# Design review: a nanobody against a Mesangiospermae serine hydrolase domain-containing protein

Target sequence: MEGENGKKLKILCLHGFRTSGSFLKKQISKWDPSIFTQFDMVFPDGKYPAGGKSDIEGIFPPPYFEWFQFEKDFTVYFNLEECISYLCEYITANGPFDGFLGFSQGATLSALLIGYQAQGKLLKEHPPIKFLISISGCKFRNPSICDVAYKDTIKAKSVHFIGEKDWLKLPSEDLTSAFDKPLIIRHPQGHTVPRLDEVATSQLRKWITEEVLCQPKVGISVCEHETDHEEKKSEKGTKLEPCGTNQDKGVNGVEINKGSETVEVAQA

Starting nanobody, numbered sequentially rather than by an antibody scheme: QVQLQESGGGLVQAGGSLRLSCAASGSDFSSSAMGWYRQAPGKQREFVAISHQRVELYAGSVKGRFTISRDNAKNTVYLQMNSLEPEDTAVYYCNVQTTIGDYWGQGTQVTVSA

Predicted starting complex, target first:
């Protein structure tokens, strides 16, 4: 790893249930290559071989992996403590990591690790994880976990990709409430790592530039992307919501508690 | 050439029951999420129920009244709809969600009269 002025930020990328690190890498590679030019991304495989058939069989070559197993309405888990230990060992051995990216089960685990770290429950000697890129992630629902991991607002920067037709849409929206000032990028697809249109790509690039790459410094607080954003961040390092006056409706703190109850889901 | 074929829609009085079926062909979806969405006139398509692995999930508005079930050997998902209300009137779409994309049926009309 470069250690100084040329240092890239390091992202740990966690795949979905019964897929693989290689598959997630392939899916992310379809996003505009300029998005992650300043990052080193690492795509490990889950600790356990898939215990059953994968929905990508015949589309992407095996092997396939699971992080942990689950049943019921996502309140009963198997191998979760072992999975958490495995990930903490991996992070210690291959870190430090600046942020996480995850899809589905992987996003759910990523948010859990950040929440637990913030509560002093794990990764105590690892620098704080600075950001999360969540694709279809949700909260763990068992009270022994969620009453700890999501107890206090998580300060890591976060962007959440939420599919309008994803069966995890409402649980993914609920996850955003655990984070301070989350960015929500919606897409028209279902439960998948989406292809990004130009609007979504632009939103993600802006968020990376303004919230991830740019850090206020003493005496300087201006951060600009090469693409010259029309809107400038606060110069004093005071953290502002992205475009405070331009904040979208349905933002953080406004949950959809509508005619349907919160859909509480196990990661499939 | 995946196809999803819904059946079982129709007209029913409030308080009645209907059972929807969706037979999938062209691929084995036993490891995929299969379920139902609905769309009332002038509204967005909304989630109803899904079955994935050993997990079944429902929209809050139908929980306790609707039951999803599935027969993987027949590549088929079912929706038992009890205690139907006029607000359940919609086109019901079968849906399969895989990690790489979605499949949709053509929809079946359910109309619940007062």
């Amino acid at each position: 790893m470069e250690g100084e002025n040329g240092k890239k930020l390091k992202i740990l990328c966690l795949h979905g249930f019964r897929t693989s690190g290689s598959f997630l890498k392939k899916q992310i590679s379809k996003w505009d290559p300029s998005i992650f030019t300043q990052f080193d991304m690492v795509f490990p495989d889950g600790k356990y071989p898939a215990g059953g058939k994968s929905d990508i069989e015949g589309i992407f070559p095996p092997p396939y992996f699971e992080w942990f197993q689950f049943e019921k309405d996502f309140t009963v888990y198997f191998n979760l403590e072992e999975c958490i230990s495995y990930l903490c060992e991996y992070i210690t051995a291959n870190g430090p990591f600046d942020g996480f990216l995850g899809f589905s089960q992987g996003a759910t685990l990523s948010a859990l690790l950040i929440g637990y770290q913030a509560q002093g429950k794990l990764l105590k000697e690892h620098p704080p994880i600075k950001f999360l890129i969540s694709i279809s992630g949700c909260k763990f629902r068992n009270p022994s976990i969620c009453d700890v991991a999501y107890k206090d607002t998580i300060k890591a920067k976060s962007v959440h990709f939420i599919g309008e037709k994803d069966w995890l849409k409402l649980p993914s929206e609920d996850l955003t409430s655990a984070f301070d000032k989350p960015l929500i990028i919606r897409h028209p697809q279902g439960h998948t790592v989406p292809r990004l249109d130009e609007v979504a790509t632009s939103q993600l690039r802006k968020w990376i530039t303004e919230e991830v790459l740019c850090q206020p410094k003493v005496g300087i607080s201006v951060c600009e992307h090469e693409t010259d954003h029309e809107e400038k961040k606060s110069e004093k390092g005071t953290k502002l919501e992205p475009c405070g006056t331009n904040q979208d409706k349905g933002v953080n703190g406004v949950e959809i508690n509508k005619g349907s109850e919160t859909v509480e889901v196990a990661q499939a | 050439q995946v196809q999803l074929q819904e059946s079982g829609g129709g007209l029913v009085q409030a308080g009645g029951s209907l059972r929807l079926s969706c037979a999938a062909s062209g691929s084995d979806f036993s490891s995929s999420a299969m379920g139902w969405y609905r769309q009332a006139p002038g509204k967005q398509r909304e989630f109803v129920a899904i079955s994935h692995q050993r997990v079944e999930l429902y929209a809050g508005s139908v929980k306790g009244r609707f039951t999803i079930s599935r027969d993987n050997a027949k590549n088929t998902v079912y929706l038992q709809m009890n205690s139907l209300e006029p607000e359940d009137t919609a086109v019901y779409y079968c849906n399969v969600q895989t990690t790489i994309g979605d499949y949709w049926g053509q929809g079946t009309q359910v109309t619940v009269s007062a």

All structures and binding effects described here come from computational prediction, not from laboratory measurement.

## 1. A33F and D102Y

Put simply, A33F with D102Y is predicted to make the binder stick far less tightly. In the starting design, Ala33 in CDR1 rests against the target's Trp167, and Asp102 in CDR3 hydrogen-bonds to the backbone of target Gly190. The variant has no reliable pose, so its contacts cannot be read. Aromatic rings may be too bulky for one or both sites. The starting design remains the current lead.

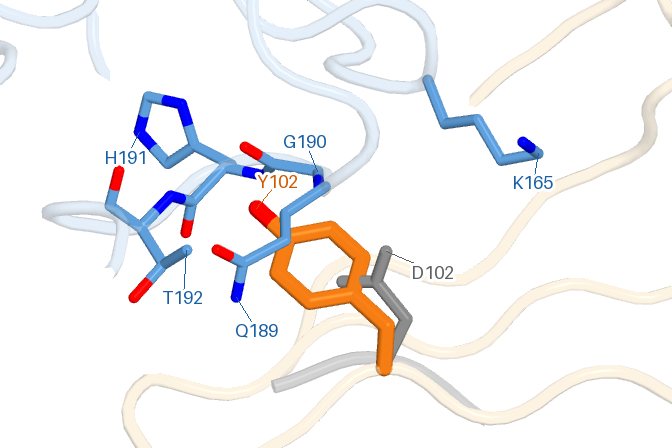
D102Y overlaid on the earlier pose near target Lys165, Gly190 and His191, with the old side chain gray, the new one orange and target residues blue. Each close-up shows one of several predicted models, with close polar atoms joined by dashes; a bond that most other predictions lack is treated as absent in the text.

## 2. S32G, R54Y and L57F

Introducing S32G, R54Y and L57F sharply decreases predicted affinity. Ser32 in CDR1 only grazes target Asp55. In CDR2, Arg54 forms a salt bridge with target Glu71, and Leu57 lies against target Trp167 and Val265. Tyrosine cannot supply that charge, phenylalanine needs more room, and glycine makes a loop more flexible. The model finds no convincing placement, leaving the cause open, and the edits are dropped.

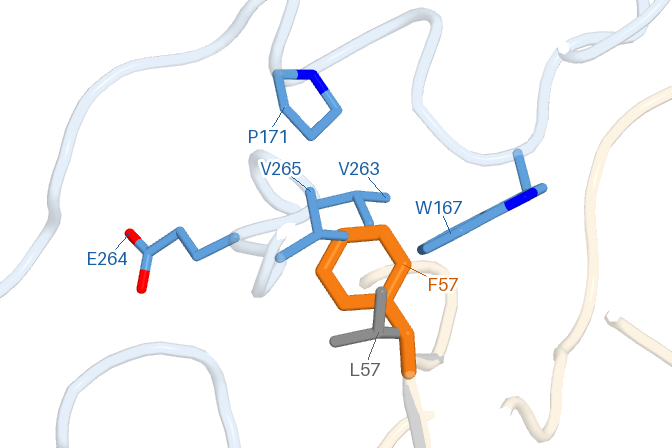
L57F overlaid on the earlier pose, near target Trp167, Pro171 and Val265.

## 3. Q53V and E56T

Q53V and E56T together make the binder bind better in the prediction. Both lie in CDR2. Gln53 leans on target Phe17, whereas the smaller valine only brushes Phe17 and Arg18. Glu56 has no stable partner, but Thr56 makes a backbone-to-backbone hydrogen bond with target Lys72.

The binder shifts: its His52 meets Phe17, its Val55 meets target Phe74, and its Ser31 bonds to the backbone of target Lys53, while Asp102 loses its bond to Gly190. The gain may come from this reseating more than from either side chain. This variant becomes the current lead.

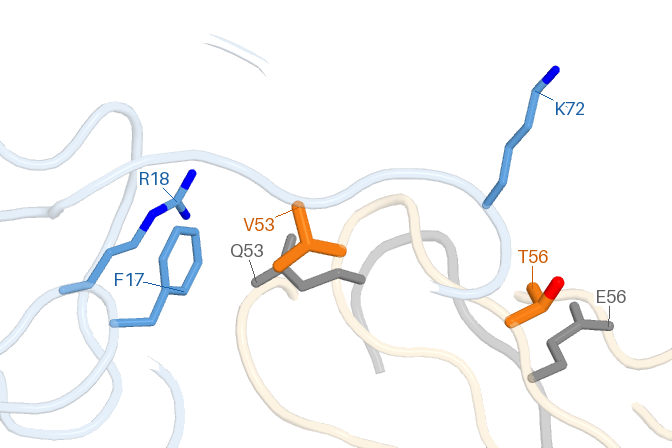
Q53V and E56T with target Phe17, Arg18 and Lys72.

## 4. D102R and Y103R

With D102R and Y103R, the binder's predicted hold loosens greatly. In the current lead, Asp102 skims target Lys165 and Gly190, and its CDR3 neighbor Tyr103 makes no lasting contact. Arg103 makes none either. Arg102 forms salt bridges with target Glu81 and Glu82, but in a different pose altogether. Added positive charge near Lys165 may disfavor the original arrangement. Neither edit is kept.

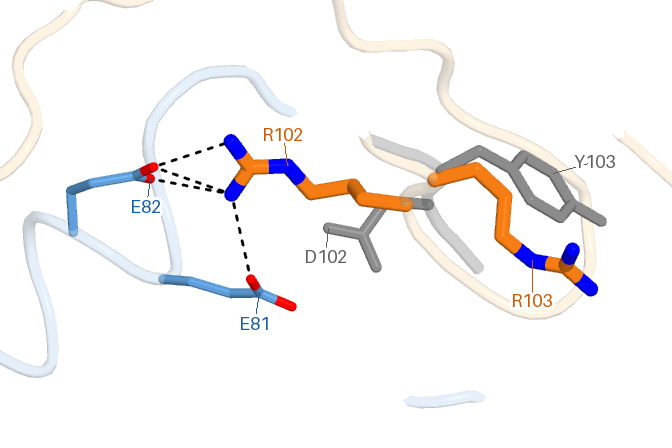
D102R and Y103R with target Glu81 and Glu82, the old binder overlaid on the new pose.

## 5. T99A and D102S

The T99A and D102S pair compromises predicted affinity. Thr99 in CDR3 nestles against target Phe23 and Ile56, hydrogen-bonds through its side chain to target Asp55, and bonds through its backbone to Asp55 and Thr192. Alanine retains only faint contact, and Ser102 loses aspartate's light touch. As the binder shifts, Ser32 gains a bond to Asp55, but framework Tyr37 loses its bond to the Lys165 backbone. Underfilling the site around residue 99 is a plausible cause, though not isolated. The current lead stands.

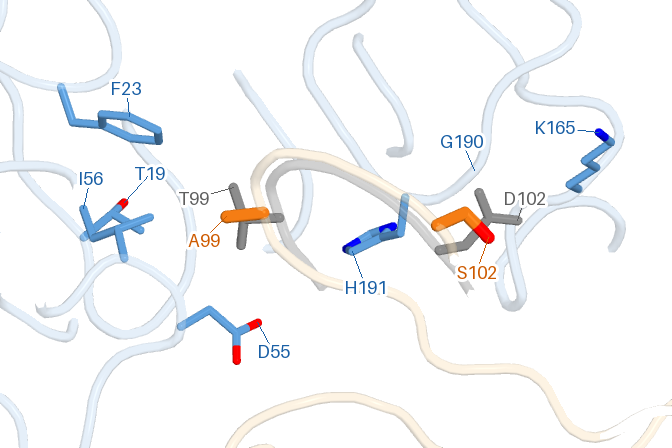
T99A and D102S with target Phe23, Asp55, Ile56, Lys165 and Gly190.

## 6. A33V and L57I

Predicted affinity after A33V and L57I is much reduced. Val33 still contacts target Trp167. Leu57, however, lies against target Asp73, Phe74 and Trp167, and isoleucine trades these for Glu264. In the shifted pose, Ser32 gains its Asp55 bond, but His52 leaves Trp167, Tyr37 loses its Lys165 bond and Thr99 loses its side-chain bond to Asp55. Both new residues branch close to the backbone, which may fit poorly around the tryptophan. They are not carried forward.

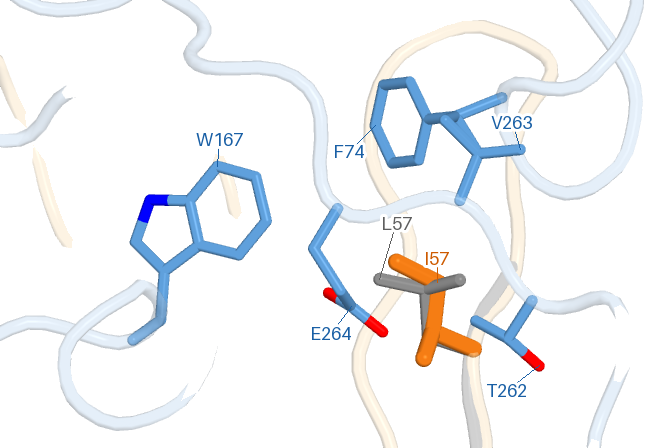
L57I with target Phe74, Trp167 and Glu264, the old binder overlaid on the new pose.

## 7. S31G, R54D and L57M

Put simply, S31G, R54D and L57M should leave the binder sticking about as before, according to the model. Gly31 in CDR1 gives up serine's hydrogen bonds to target Arg18 and Lys53. Asp54 loses the Glu71 salt bridge but keeps a backbone bond to target Lys72. Met57 retains Trp167 while releasing Asp73 and Phe74.

With a shift in pose, framework Phe47 reaches Trp167 and Asp102 regains its Gly190 bond, while His52 leaves Phe17 and Val55 leaves Phe74. Gains and losses may cancel. The current lead is unchanged.

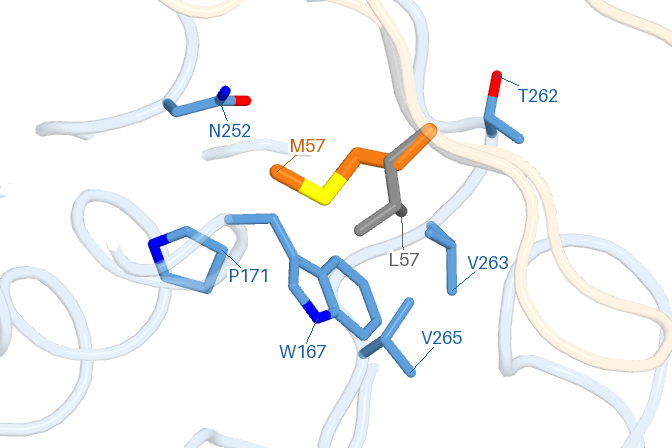
L57M with target Trp167, Pro171, Val263 and Val265.

## 8. S31G, L57M and G101D

Introducing S31G, L57M and G101D increases predicted affinity. Gly31 again gives up serine's hydrogen bonds. Met57, flexible and unbranched, now spans target Trp167 and Ile256. Position 101 in CDR3 has no persistent contact as either glycine or aspartate. The pose adjusts so that binder Asp28 settles against target Lys53 and binder Ile100 against target Ile56, while His52 leaves Phe17.

Compared with variant 7, this design keeps Arg54 and adds Asp101. Either the retained salt bridge or an indirect effect on CDR3 could explain the difference. All three edits enter the current lead.

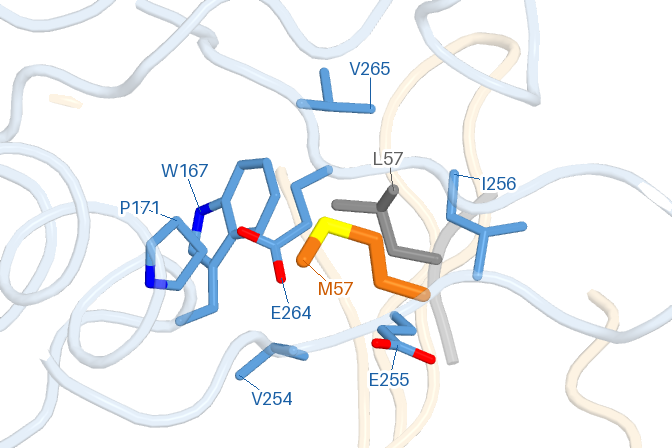
L57M with target Trp167, Val254 and Ile256.

## 9. R54N, T99M and I100L

R54N, T99M and I100L make the binder bind far worse in the prediction. Asn54 keeps the Lys72 backbone bond but cannot form a salt bridge with Glu71. Met99 contacts target Thr19, Asp55 and Phe103, losing threonine's packing on Phe23 and Ile56, its side-chain bond to Asp55 and its backbone bond to target Gln27. Leu100 keeps target Ile59 but also leaves Phe23 and Ile56. Binder Thr98 slips off Asp55 as Ser32 bonds to it.

Since variant 7 tolerates losing the salt bridge, disrupted hydrophobic packing at the CDR3 tip seems the likelier cause. The edits are discarded.

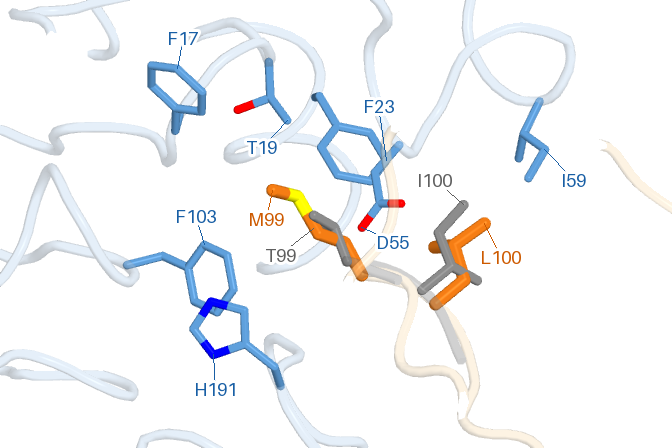
T99M and I100L with target Thr19, Phe23, Asp55, Ile59 and Phe103.

## 10. A33L, T56W and D102W

With A33L, T56W and D102W, the predicted hold loosens drastically. Each enlarges a side chain: Ala33 against target Trp167, Thr56 at the edge of target Lys72, and Asp102 beside target Lys165, Gln189 and Gly190. No trustworthy pose emerges. This is the third enlargement of Ala33 to accompany a large loss, suggesting little room there, although it is never edited alone. The current lead stays.

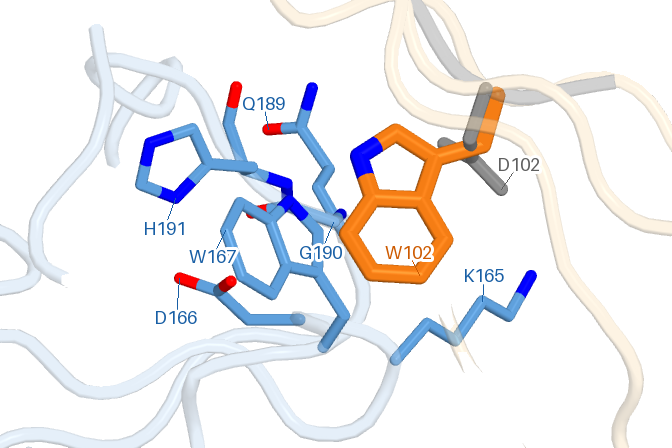
D102W overlaid on the earlier pose, near target Lys165, Gln189 and Gly190.

## 11. T56E and T99V

The T56E and T99V pair largely spares predicted affinity. Glu56 has no steady partner. Val99, similar in shape to threonine, keeps target Phe23 and Phe103 and the backbone bonds to Asp55 and Thr192, but loses Ile56, the Gln27 bond and the hydroxyl's bond to Asp55. In the adjusted pose, Ser32 bonds to Asp55, while Asp28 loses its Lys53 salt bridge and Tyr37 its bond to the Trp167 backbone.

Set beside alanine and methionine, valine suggests that shape matters more than the hydroxyl at position 99. The current lead is retained.

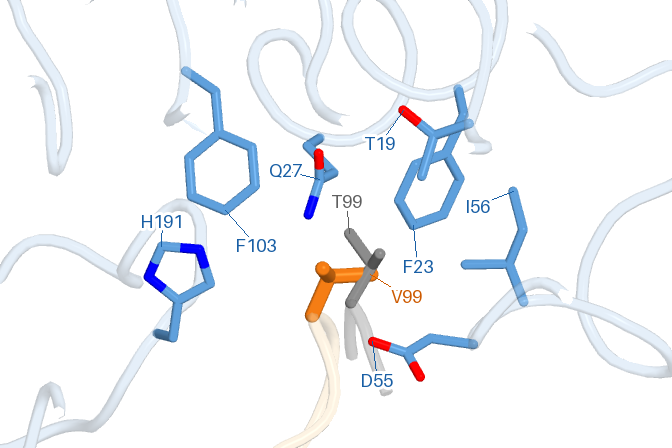
T99V with target Phe23, Gln27, Asp55, Ile56 and Phe103.

## 12. I50N, V55R and Y58L

Predicted affinity after I50N, V55R and Y58L is severely reduced. In the current lead's CDR2, Ile50 covers target Trp167, Val55 rests on target Phe70 and Lys72, and Tyr58 pairs its backbone with that of target Glu255. The variant cannot be placed with confidence. Asparagine would remove nonpolar cover from the tryptophan, and arginine would put positive charge beside a lysine, but neither explanation is tested separately. None of the edits is kept.

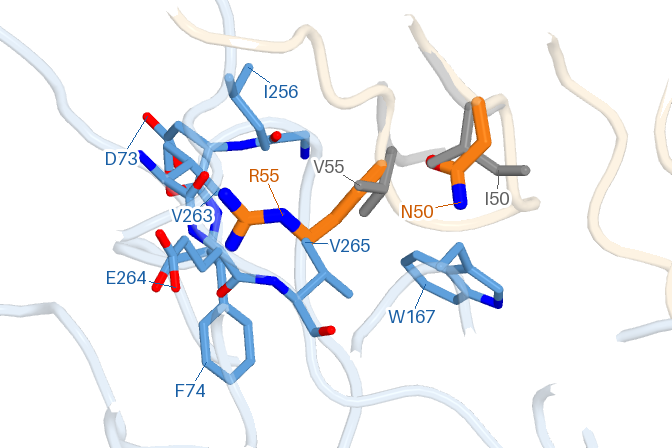
V55R and I50N overlaid on the earlier pose, near target Lys72, Phe74 and Trp167.

## 13. S30T and D102N

Put simply, S30T with D102N is expected to leave the binder sticking much as before. Thr30 in CDR1 makes fuller contact with target Lys53 than serine does, without evident benefit. Asn102 stays lightly against target Lys165 and Gly190, suggesting that a residue of aspartate's shape can serve without the charge. The current lead holds.

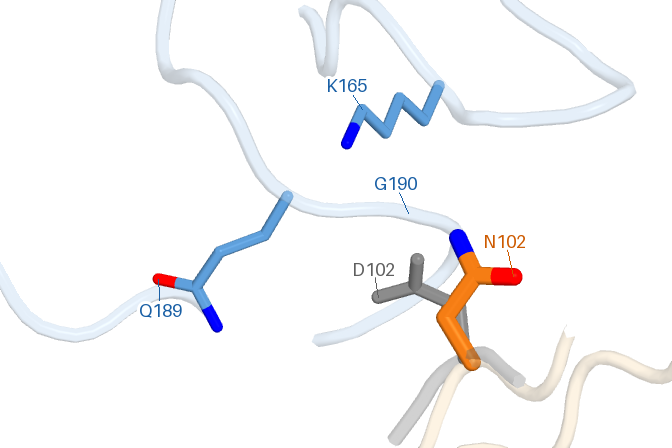
D102N with target Lys165, Gln189 and Gly190.

## 14. D28G, S32N and V55Q

Introducing D28G, S32N and V55Q decreases predicted affinity. Gly28 in CDR1 forfeits the salt bridge and most of the contact with target Lys53. Asn32 sits more closely against target Asp55, and Gln55 keeps Phe70 but exchanges Lys72 for target Ala266. Binder Gln97 also loses its bond to the Trp167 backbone. Variant 11 loses the same salt bridge at no clear cost, so several changes may contribute here. The edits are dropped.

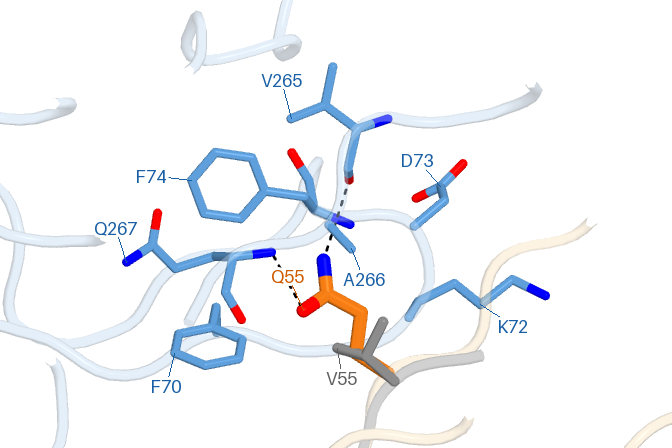
V55Q with target Phe70, Lys72 and Ala266.

## 15. S30Q and D102P

S30Q and D102P make the binder bind far worse in the model. Gln30 lies against target Lys53, as Thr30 does in variant 13, while Pro102 loses aspartate's light contacts. The pose moves and CDR3 suffers: Gln97 loses its Trp167 bond, Thr98 leaves target Asp55, and Thr99 loses its side-chain bond there. Proline restricts the backbone and may distort the loop. The current lead is kept.

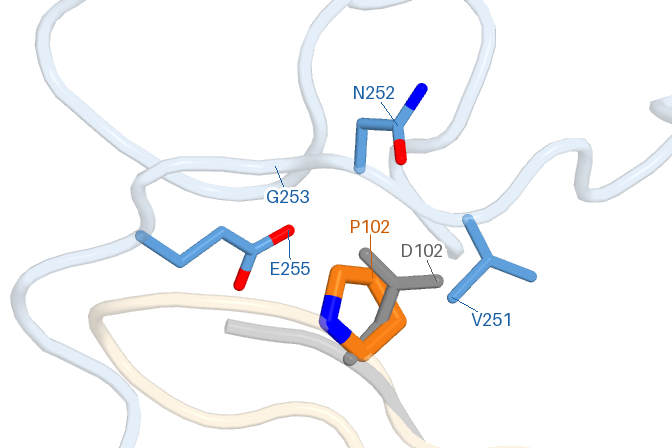
D102P with target Val251, Asn252, Gly253 and Glu255, the old binder overlaid on the new pose.

## 16. T56E and M57L

With T56E and M57L, both reversions, the predicted hold is essentially unchanged. Where Thr56 only grazes target Lys72, Glu56 makes a backbone bond to it, so that bond does not require threonine. Leu57 keeps Trp167 and swaps target Ile256 for Asp73. Neither Thr56 nor Met57 appears essential to the earlier gains, though both stay in the current lead.

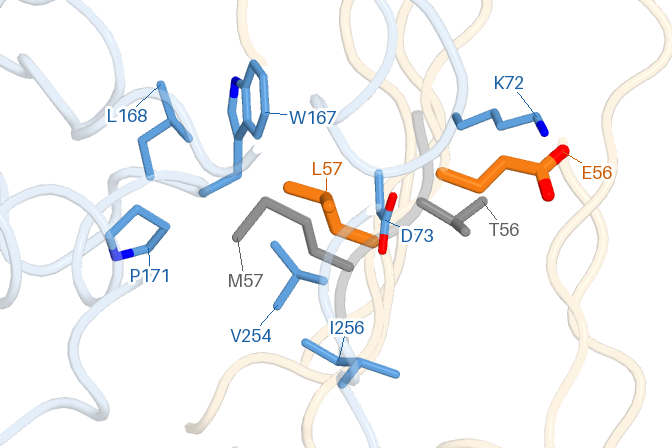
M57L and T56E with target Lys72, Asp73, Trp167 and Ile256.

## 17. R54K and T98S

The R54K and T98S pair has little effect on predicted affinity. Despite a shift in pose, Lys54 preserves the salt bridge to target Glu71 and the backbone bond to Lys72, and also packs against Glu71. Ser98 in CDR3 contacts target Asp55 as threonine does. These conservative edits keep the existing chemistry and are not adopted.

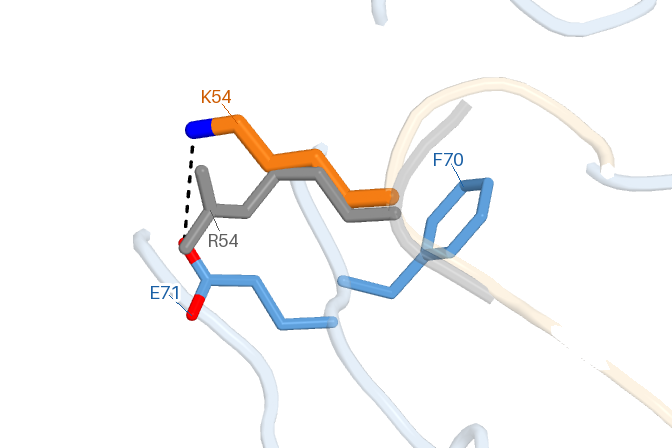
R54K with target Phe70 and Glu71.

## The resulting design

The best design is variant 8, carrying S31G, Q53V, E56T, L57M and G101D. It is predicted to bind far better than the start, with a confidently modelled interface.

Final sequence: QVQLQESGGGLVQAGGSLRLSCAASGSDFSGSAMGWYRQAPGKQREFVAISHVRVTMYAGSVKGRFTISRDNAKNTVYLQMNSLEPEDTAVYYCNVQTTIDDYWGQGTQVTVSA

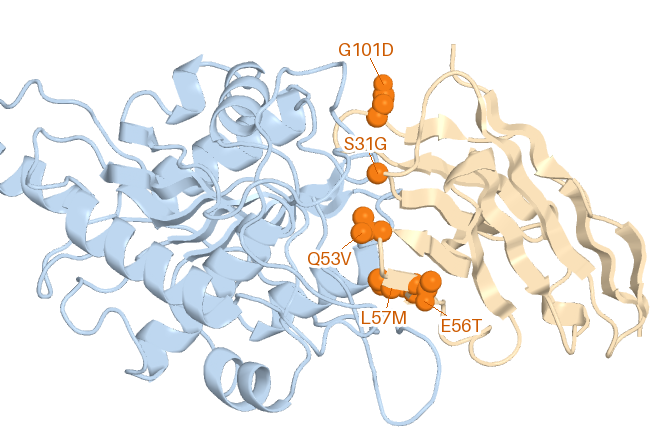
The whole final complex, with the target pale blue, the binder pale orange and side chains that differ from the start as orange spheres.

## What this target wants from a binder

The predictions favor a close, largely nonpolar enclosure of target Trp167, built from binder Ala33, Phe47, Ile50, His52 and Met57. Position 33 seems best left small, and position 57 accepts methionine or leucine. Binder Tyr37 and Gln97 hydrogen-bond to the target backbone at Lys165 and Trp167, with Gln97 also reaching His191 and framework Trp104 resting on Lys165.

At the CDR3 tip, the models favor threonine or valine at 99 and the existing isoleucine at 100, against the target's patch of Phe23, Ile56, Ile59 and Phe103. Aspartate or asparagine suits position 102.

Around the rim, the favored design pairs binder Asp28 with target Lys53, Arg54 with Glu71 and Lys63 with Glu255, and lays Val55 on target Phe70. Lysine also serves at 54, and the salt bridges from 28 and 54 can each be lost without a clear net cost.

The predictions argue against enlarging Ala33, making Ile50 or Val55 polar, departing far from threonine's shape at 99, and putting aromatic residues, arginine or proline at 102. Every variant combines edits, so these preferences are inferred from patterns rather than from single substitutions.